# Mutating an antibody Fv against CopZ

The target is the bacterial copper chaperone CopZ: MKTSEIKIKGMSCNHCVASIQKALSALEGVKSVDVSLENEMATVEYDEAKTEESIFKNVIDDIGFEAV

The starting Fv, numbered sequentially along each chain: VH: EVQLVESGPALVKPTQTLTLTCSFSGFSLTNSLVGDSWIRQPPGKALEWLALIEDIDGKNYITYSSSLKTRLTISKDTSKSQVVLTMTNMDPVDTATYYCARMERLILGGGTFFSLWGRGTLVTVSS VL: QPVLTQPPSASGTPGQRVTISCSGSSSNIGRRKVSWYQQVPGTAPKLLIYGKNNRASGVPDRFSGSKSATSASLAISGLQSEDEADYYCAAGDSSLPHRVVFGGGTKLTVL

The two are predicted to dock like this:
């Protein structure tokens, strides 16, 4: 199990938080997701044999935000 | 299979409030975030996005077009299978075909798109 | 005015390849995937292309999309008379979360 902290630009509202939370939680190999509006960050706990941080960044971009 | 059908008045007088209903039937699950949008098209002109209502884990989240935000309200009644748009203070420039559409945000390389469109309803604003 | 810029018209003869351009900015096409819609006169738009280069169900493989920098292109190979329609591009825009912006539309005439 690994944990990634991903900075997110363009996250300004609770709709943003809910969208990112739902999208990352749906990915195979993701165990938990915590999205912080005040820290502008997603914290993802995942199985490194099944997924990786670059996939999380791509998902965040695909739903309308910018992973840094 | 999901089907979207718009309904509402064909003729509205200036200053009146327009109420449009999108009735949907069936259910379609995708591995995506799914919402319902309103989009309009004045005769002979381009498409203009108006509003989104998106259900995430039983809670509705709403976004409006910035230029029309003060005139728009969108709501969803899942028990009636309806999405409702109201637009206040109608003007002849608001004459358009109004569409409801399903907006999807696909988490694995799909981006944002309108997967399903209703047939549209023409609303004429005239004294 | 539409946020994304498309030529107002395009034309070709049956069997030719035509492309329709869609110009945006770093706040939309530069960061977001582009979708394309066909609207036959008198009908609702229908989805053609979404994501990186996904065709919607039932769309022939002679339709394809591409994107470079802040511009996108719809290509139609083996042009047929039934391809005569209006074509719109769309993308998300960073000016407002969840906002979608459209191109002005391109009327394609098959000669």
């Amino acid at each position: 199990m690994k944990t990634s902290e991903i900075k997110i630009k363009g996250m300004s509202c609770n709709h943003c938080v809910a969208s990112i939370q739902k999208a990352l939680s749906a990915l195979e190999g993701v165990k938990s997701v915590d999205v912080s509006l005040e820290n502008e960050m997603a914290t993802v706990e995942y199985d490194e044999a099944k997924t990786e941080e670059s996939i999380f960044k791509n998902v965040i971009d695909d739903i309308g935000f910018e992973a840094v | 299979e999901v089907q979207l059908v718009e309904s509402g008045p064909a003729l509205v007088k200036p200053t009146q409030t327009l109420t449009l209903t999108c009735s949907f039937s069936g259910f379609s699950l995708t591995n995506s975030l799914v919402g319902d949008s309103w989009i309009r098209q004045p005769p002979g002109k381009a498409l203009e996005w108006l509003a989104l209502i998106e259900d995430i884990d039983g809670k509705n989240y709403i976004t409006y077009s910035s230029s029309l935000k003060t005139r728009l309200t969108i709501s969803k009644d899942t028990s009636k299978s309806q999405v409702v748009l109201t637009m206040t203070n109608m003007d002849p420039v608001d004459t358009a075909t109004y569409y409801c559409a399903r907006m999807e945000r696909l988490i694995l390389g799909g981006g944002t798109f309108f997967s399903l469109w209703g047939r549209g309803t023409l609303v004429t604003v005239s004294s | 005015q539409p946020v994304l810029t498309q030529p107002p018209s395009a034309s070709g003869t049956p069997g030719q390849r035509v492309t329709i351009s869609c110009s945006g900015s770093s706040s939309n096409i530069g960061r977001r995937k582009v979708s394309w819609y066909q609207q036959v006169p008198g009908t609702a738009p229908k989805l053609l292309i979404y994501g990186k280069n996904n065709r919607a169900s039932g769309v022939p493989d002679r339709f394809s999309g591409s994107k470079s920098a802040t511009s996108a292109s719809l290509a139609i190979s083996g042009l047929q008379s039934e391809d005569e329609a209006d074509y719109y591009c769309a993308a998300g825009d960073s000016s407002l979360p969840h906002r979608v912006v459209f191109g002005g539309g391109t009327k394609l005439t098959v000669l």

All structures here are computed, so every effect on binding is a prediction rather than a measurement.

## VH N31Q

What does lengthening an amide side chain in CDR-H1 do?

Prediction: The mutant outperforms the starting design in silico and becomes the baseline. Neither Asn31 nor Gln31 of VH holds a steady contact with CopZ. VH Glu54 gains packing against target His15, but any link to the mutation is unclear.

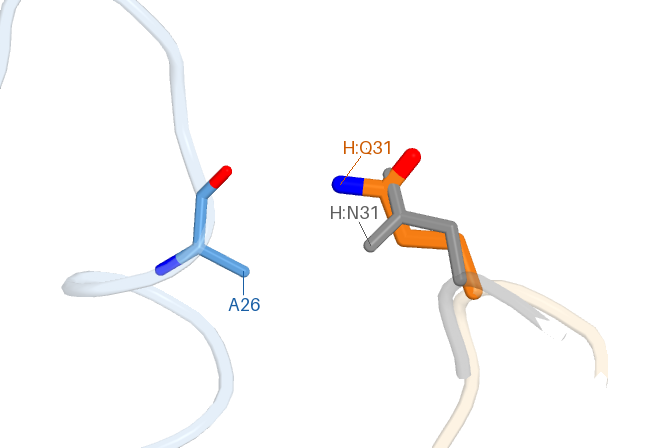
VH N31Q near target Ala26, with the old side chain gray, the new one orange and the target blue. Each close-up shows one of several predicted models, with close polar atoms joined by dashes; the text goes by what most predictions agree on, which may be fewer bonds.

## VH L106P/I107G and VL H98F

What happens when CDR-H3 takes a proline and a glycine, and CDR-L3 a phenylalanine?

Prediction: Together they are predicted to boost binding, and all three enter the baseline. VL His98 hydrogen-bonds to target His15 and packs against His15 and Phe65. Phenylalanine gives up the bond but adds Cys16 to the packing, plausibly a good fit for a nonpolar ring.

VH position 106 shifts its light touch from target Asp62 to Ile63. VH Gly107 only grazes Val59, Asp62 and Ile63, whereas isoleucine packed on Val59. The backbones of VH Gly110 and Gly111 now hydrogen-bond to Asp62, suggesting a reshaped loop. VH Arg105 loses its packing on Ile63, and VL Arg31 its bond to the Ala67 backbone. No single mutation can claim the gain.

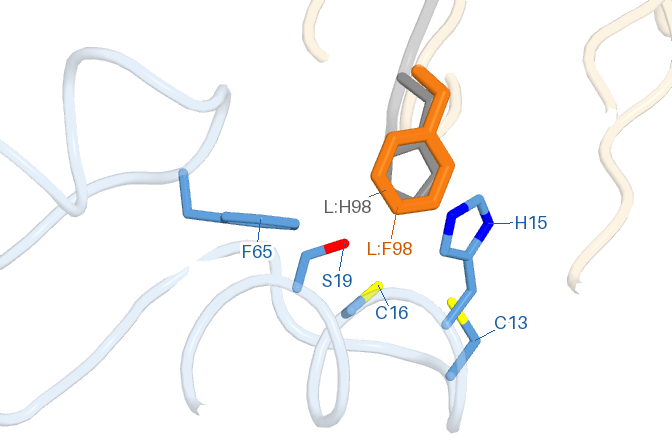
VL H98F beside target Cys13, His15, Cys16, Ser19 and Phe65.

## VL F98E

How does a carboxylate fare in place of that ring?

Prediction: It underperforms in silico, so VL Phe98 stays. Glutamate keeps none of the ring's contacts with target His15, Cys16 and Phe65. VL Pro97 also leaves Cys16, and VH Glu54 stops packing on His15, although VH Arg105 gains a hydrogen bond there. This patch appears to prefer a ring to a negative charge.

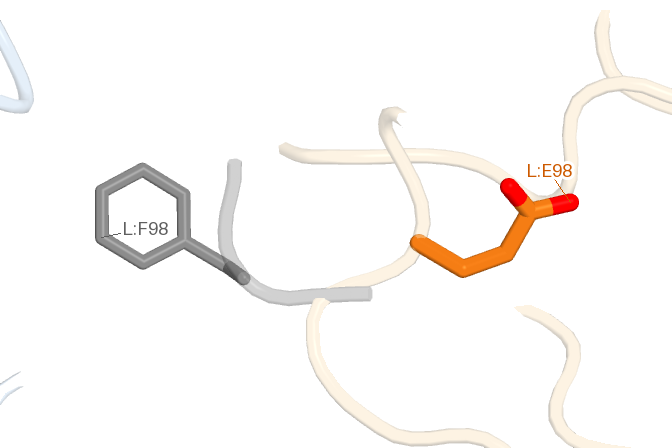
VL F98E, with the old binder laid onto the new pose and no target residue close enough to draw.

## VH R105V/L108V and VL R32K

What follows from two valines in CDR-H3 and a lysine in CDR-L1?

Prediction: The trio is predicted to diminish binding sharply and is dropped. No reliable pose emerges, so only the old contacts can guide us. VH Arg105 hydrogen-bonds to target Ser19 and the Ile63 backbone, which valine's side chain cannot do. VH Leu108 bonds through its backbone to Asp62, and VL Arg32 packs on Gly64 and bonds to its backbone. Losing either arginine could be costly, but the effects cannot be separated.

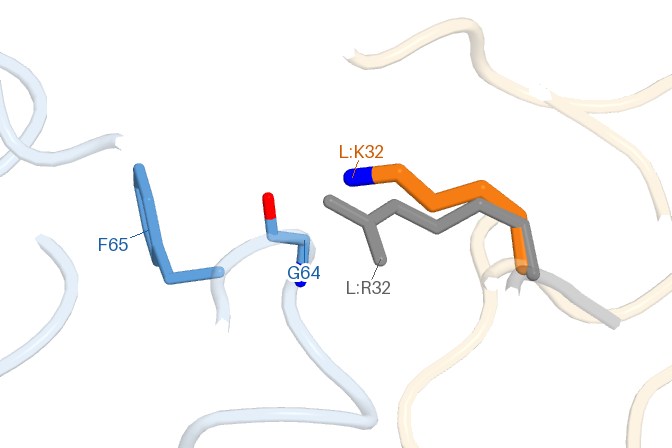
VL R32K, laid onto the earlier pose, beside target Gly64 and Phe65.

## VH G110N and VL F98W

What about an asparagine in the glycine run, paired with a larger ring?

Prediction: This mutant underperforms in silico, leaving the baseline intact. VH Asn110 preserves glycine's backbone bond to target Asp62. VL Trp98 retains His15 and Cys16 but trades Phe65 for Cys13. VL Pro97 moves from Cys16 to Gly64 and Phe65, and VL Arg32 gains a bond to the Asp61 backbone. The bulkier ring may displace its loop, though the asparagine could also be responsible.

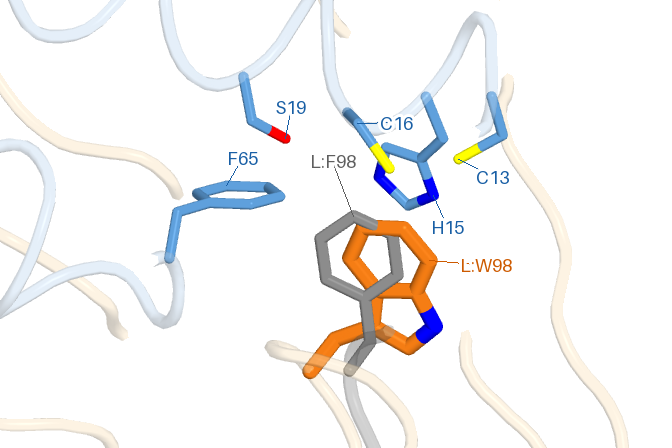
VL F98W among target Cys13, His15, Cys16, Ser19 and Phe65.

## VH S32T

Does one extra methyl group in CDR-H1 matter?

Prediction: Computed binding is essentially unchanged, and serine stays. VH Ser32 has no lasting contact, and threonine merely brushes target Lys22, apparently too lightly to count.

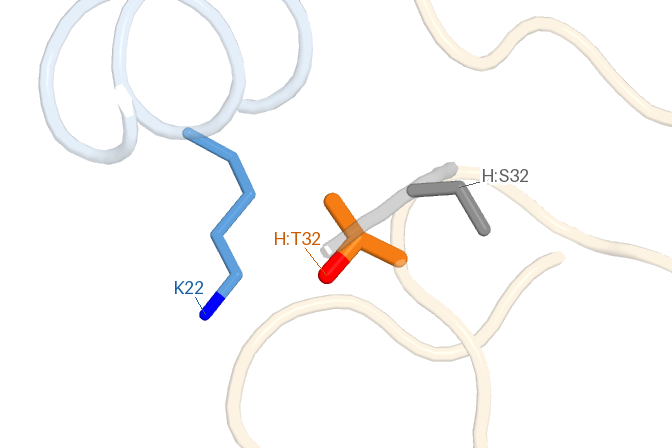
VH S32T near target Lys22.

## VH Q31N and VL K52N

What comes of restoring the original asparagine while removing a charge from CDR-L2?

Prediction: The pair outperforms the baseline in silico and is carried forward. Neither position contacts CopZ steadily before or after, so the contacts offer no explanation. Since VH Gln31 was favored earlier, VL K52N is a tempting candidate, but it is never tested alone.

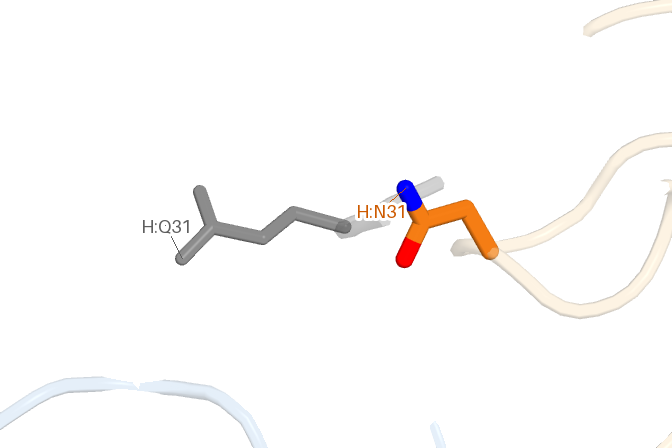
VH Q31N, with the old binder laid onto the new pose and no target residue within drawing range.

## VH Y61R

What if arginine replaces a tyrosine in CDR-H2?

Prediction: This one mutation is predicted to diminish binding greatly, and tyrosine is kept. VH Tyr61 lies against Asn14, His15 and Ala18 on a target helix, while the mutant has no dependable pose. A flexible, charged chain probably cannot replace that broad aromatic face.

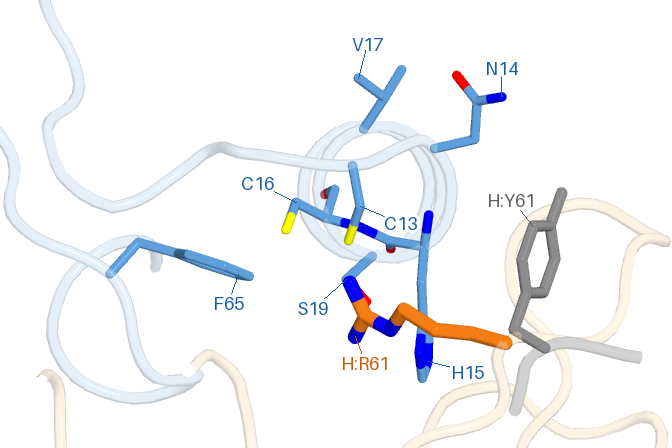
VH Y61R, laid onto the earlier pose, near target Cys13, Asn14, His15, Cys16, Val17, Ser19 and Phe65.

## VL R99E

How does CDR-L3 respond to a charge reversal?

Prediction: The mutant performs on a par with the baseline in silico and is not adopted. Neither side chain at VL position 99 engages CopZ steadily. VH Gly107 gains a backbone bond to target Asp62, while VL Arg32 loses its bond to Gly64 and VL Pro97 its packing on Cys16. These shifts may offset one another.

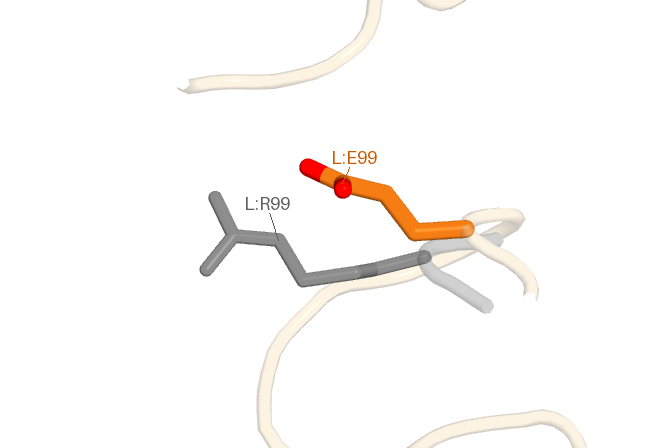
VL R99E, with no target residue near enough to show.

## VH S32T, on the updated baseline

Does threonine behave differently alongside VH Asn31 and VL Asn52?

Prediction: Again, modelled binding hardly moves, and serine remains. Where VH Ser32 makes no steady contact, threonine skims target Lys22 and now Ala26, evidently still at the margin of the interface.

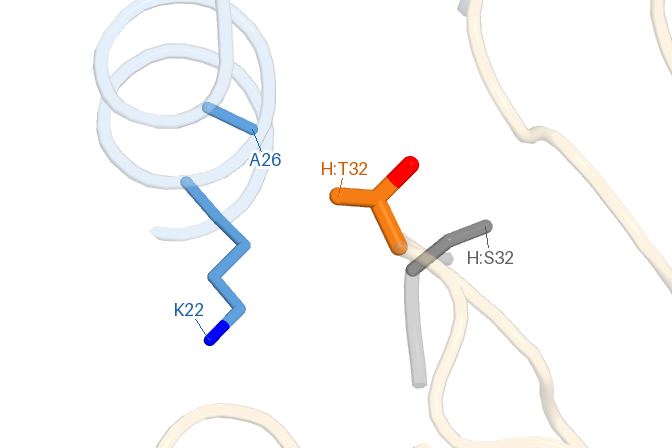
VH S32T near target Lys22 and Ala26.

## VH G107A/L108H

What do alanine and histidine do in the middle of CDR-H3?

Prediction: They are predicted to diminish binding and are set aside. VH Ala107 packs on target Val59, which glycine only grazed. However, VH His108 loses leucine's backbone bond to Asp62, and VH Gly110 and Gly111 lose theirs too. VH Ile56 gains packing on Ser19, but the added packing seems a poor exchange for three hydrogen bonds.

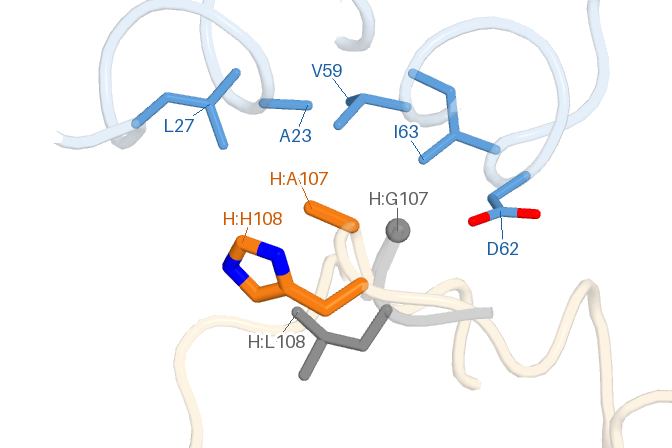
VH G107A/L108H beside target Ala23, Leu27, Val59, Asp62 and Ile63.

## VH L33R/I56L/Y61S

What happens when three residues facing the target's helices change together?

Prediction: The mutant underperforms by a wide margin in silico, with no trustworthy pose, and is discarded. In the baseline, VH Leu33 packs on target Ser19, Lys22 and Ile63, VH Ile56 on Ala18 and Lys22, and VH Tyr61 on Asn14, His15 and Ala18. Arginine may repel Lys22, leucine changes the branching, and serine removes the ring. That last loss echoes Y61R, though any of the three could contribute.

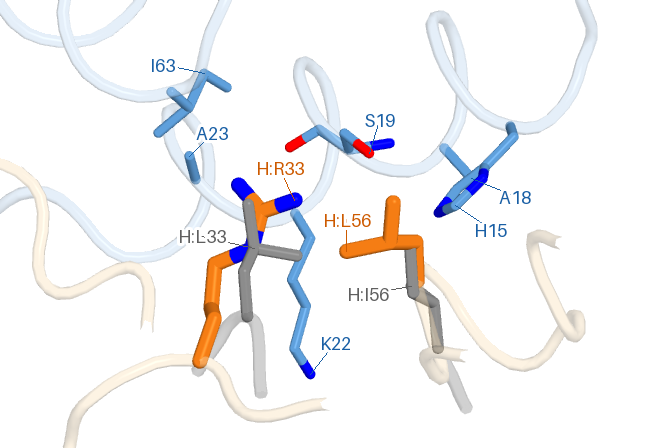
VH L33R/I56L, laid onto the earlier pose, near target His15, Ala18, Ser19, Lys22, Ala23 and Ile63.

## VL R31K/P97K/F98H

What is the effect of two lysines and a return to histidine?

Prediction: Binding is predicted to diminish steeply, and the baseline stands. VL Arg31 normally packs against target Glu66 and forms a salt bridge with it, while VL Pro97 and Phe98 cover Cys16. The mutant cannot be placed with confidence. Histidine was compatible with the starting pose, so suspicion falls on the lysines or the combination, perhaps because P97K swaps a rigid nonpolar contact for a charge.

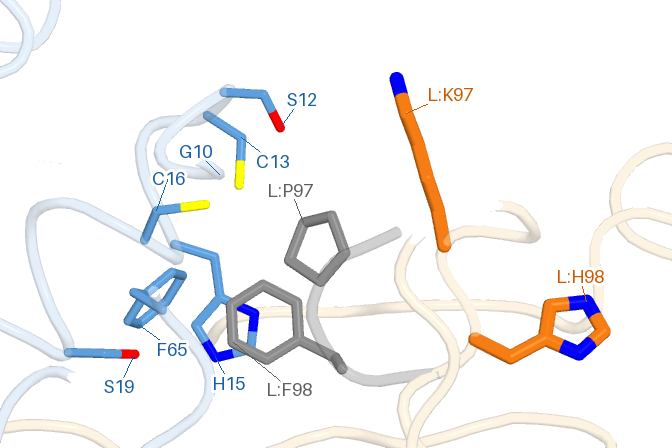
VL P97K/F98H, laid onto the earlier pose, near target Gly10, Ser12, Cys13, His15, Cys16, Ser19 and Phe65.

## VH L33I/D57K/G109P

How do an isomer swap, a charge reversal and a proline combine?

Prediction: In silico they underperform heavily, yield no credible pose and are not retained. VH D57K turns a salt bridge with target Lys22 into likely repulsion. Proline lacks the amide hydrogen with which VH Gly109 probably bonds to Asp62. Isoleucine may also alter how VH Leu33 fits against Ser19, Lys22 and Ile63. Each is a plausible cause, and none is isolated.

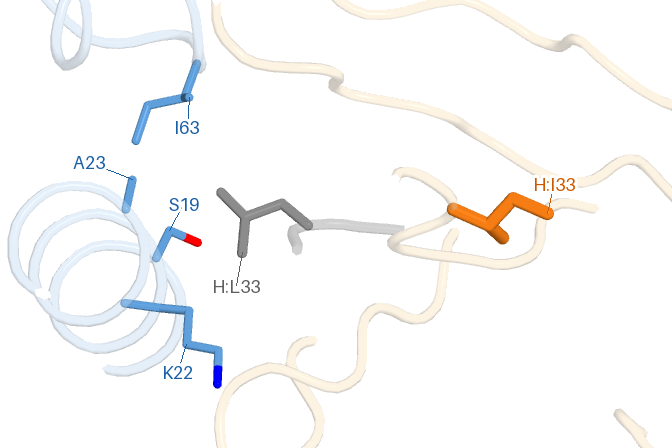
VH L33I, laid onto the earlier pose, beside target Ser19, Lys22, Ala23 and Ile63.

## VH Y61H/G107H

What does histidine bring to these two positions?

Prediction: The pair is predicted to diminish binding markedly, so both original residues stay. VH His61 keeps target His15 and Ala18 but loses tyrosine's contact with Asn14. VH His107 packs on Ala23 instead of grazing Val59, Asp62 and Ile63, and the backbone bonds from VH Leu108, Gly110 and Gly111 to Asp62 vanish. As with G107A/L108H, a side chain at 107 may disturb the loop, though neither mutant tests that alone.

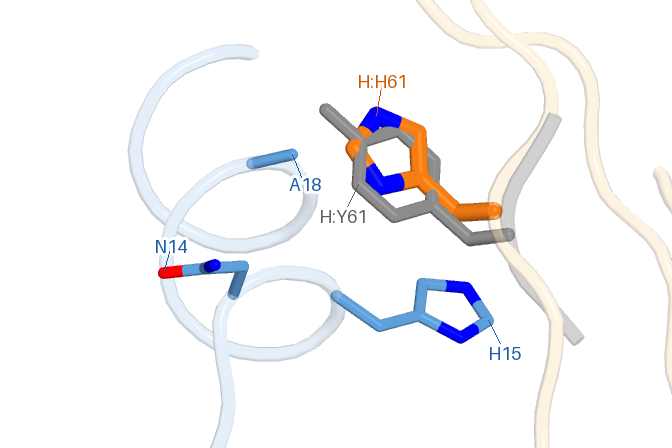
VH Y61H beside target Asn14, His15 and Ala18.

## VH D55S

What does removing a negative charge from CDR-H2 change?

Prediction: The mutant roughly matches the baseline in silico, and aspartate stays. Neither residue at VH position 55 makes steady contact with CopZ, consistent with the neutral result.

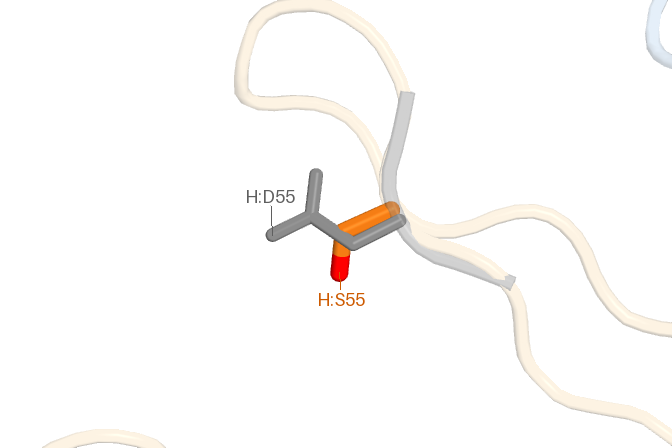
VH D55S, with no target residue close enough to draw.

## What CopZ wants from a binder

The best design carries VH L106P/I107G and VL K52N/H98F. It far outperforms the starting Fv in silico, with a confidently modelled interface.

Its sequence: VH: EVQLVESGPALVKPTQTLTLTCSFSGFSLTNSLVGDSWIRQPPGKALEWLALIEDIDGKNYITYSSSLKTRLTISKDTSKSQVVLTMTNMDPVDTATYYCARMERPGLGGGTFFSLWGRGTLVTVSS VL: QPVLTQPPSASGTPGQRVTISCSGSSSNIGRRKVSWYQQVPGTAPKLLIYGNNNRASGVPDRFSGSKSATSASLAISGLQSEDEADYYCAAGDSSLPFRVVFGGGTKLTVL

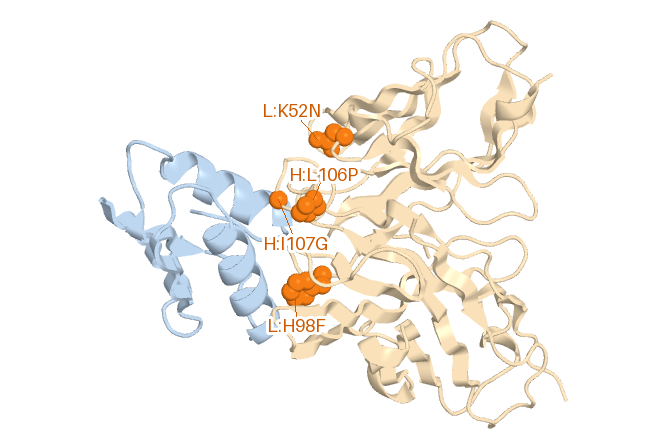
The final complex, with CopZ pale blue, the Fv pale orange and side chains that differ from the start as orange spheres.

The predictions favor aromatic rings around target His15: VH Tyr61, which also covers Asn14 and Ala18, and VL Phe98, which reaches Cys16 and Phe65. These two have the clearest evidence, from single mutations. Nearby, VH Glu54 hydrogen-bonds to His15 and VL Pro97 rests on Cys16. Target Lys22 appears to suit nonpolar packing from VH Leu33 and Ile56, plus a negative charge at VH Asp57.

At target Asp62, the models favor a glycine-rich CDR-H3 offering backbone bonds from VH residues 108 to 111, alongside a salt bridge from VL Lys33. Arginines complete the interface: VH Arg105 bonds to Ser19 and the Ile63 backbone, VL Arg32 to the Gly64 and Phe65 backbones, and VL Arg31 pairs with Glu66.

The predictions argue against charged replacements for either ring. More tentatively, they disfavor positive charges facing Lys22, replacing those arginines, and loop changes that trade the Asp62 bonds for packing.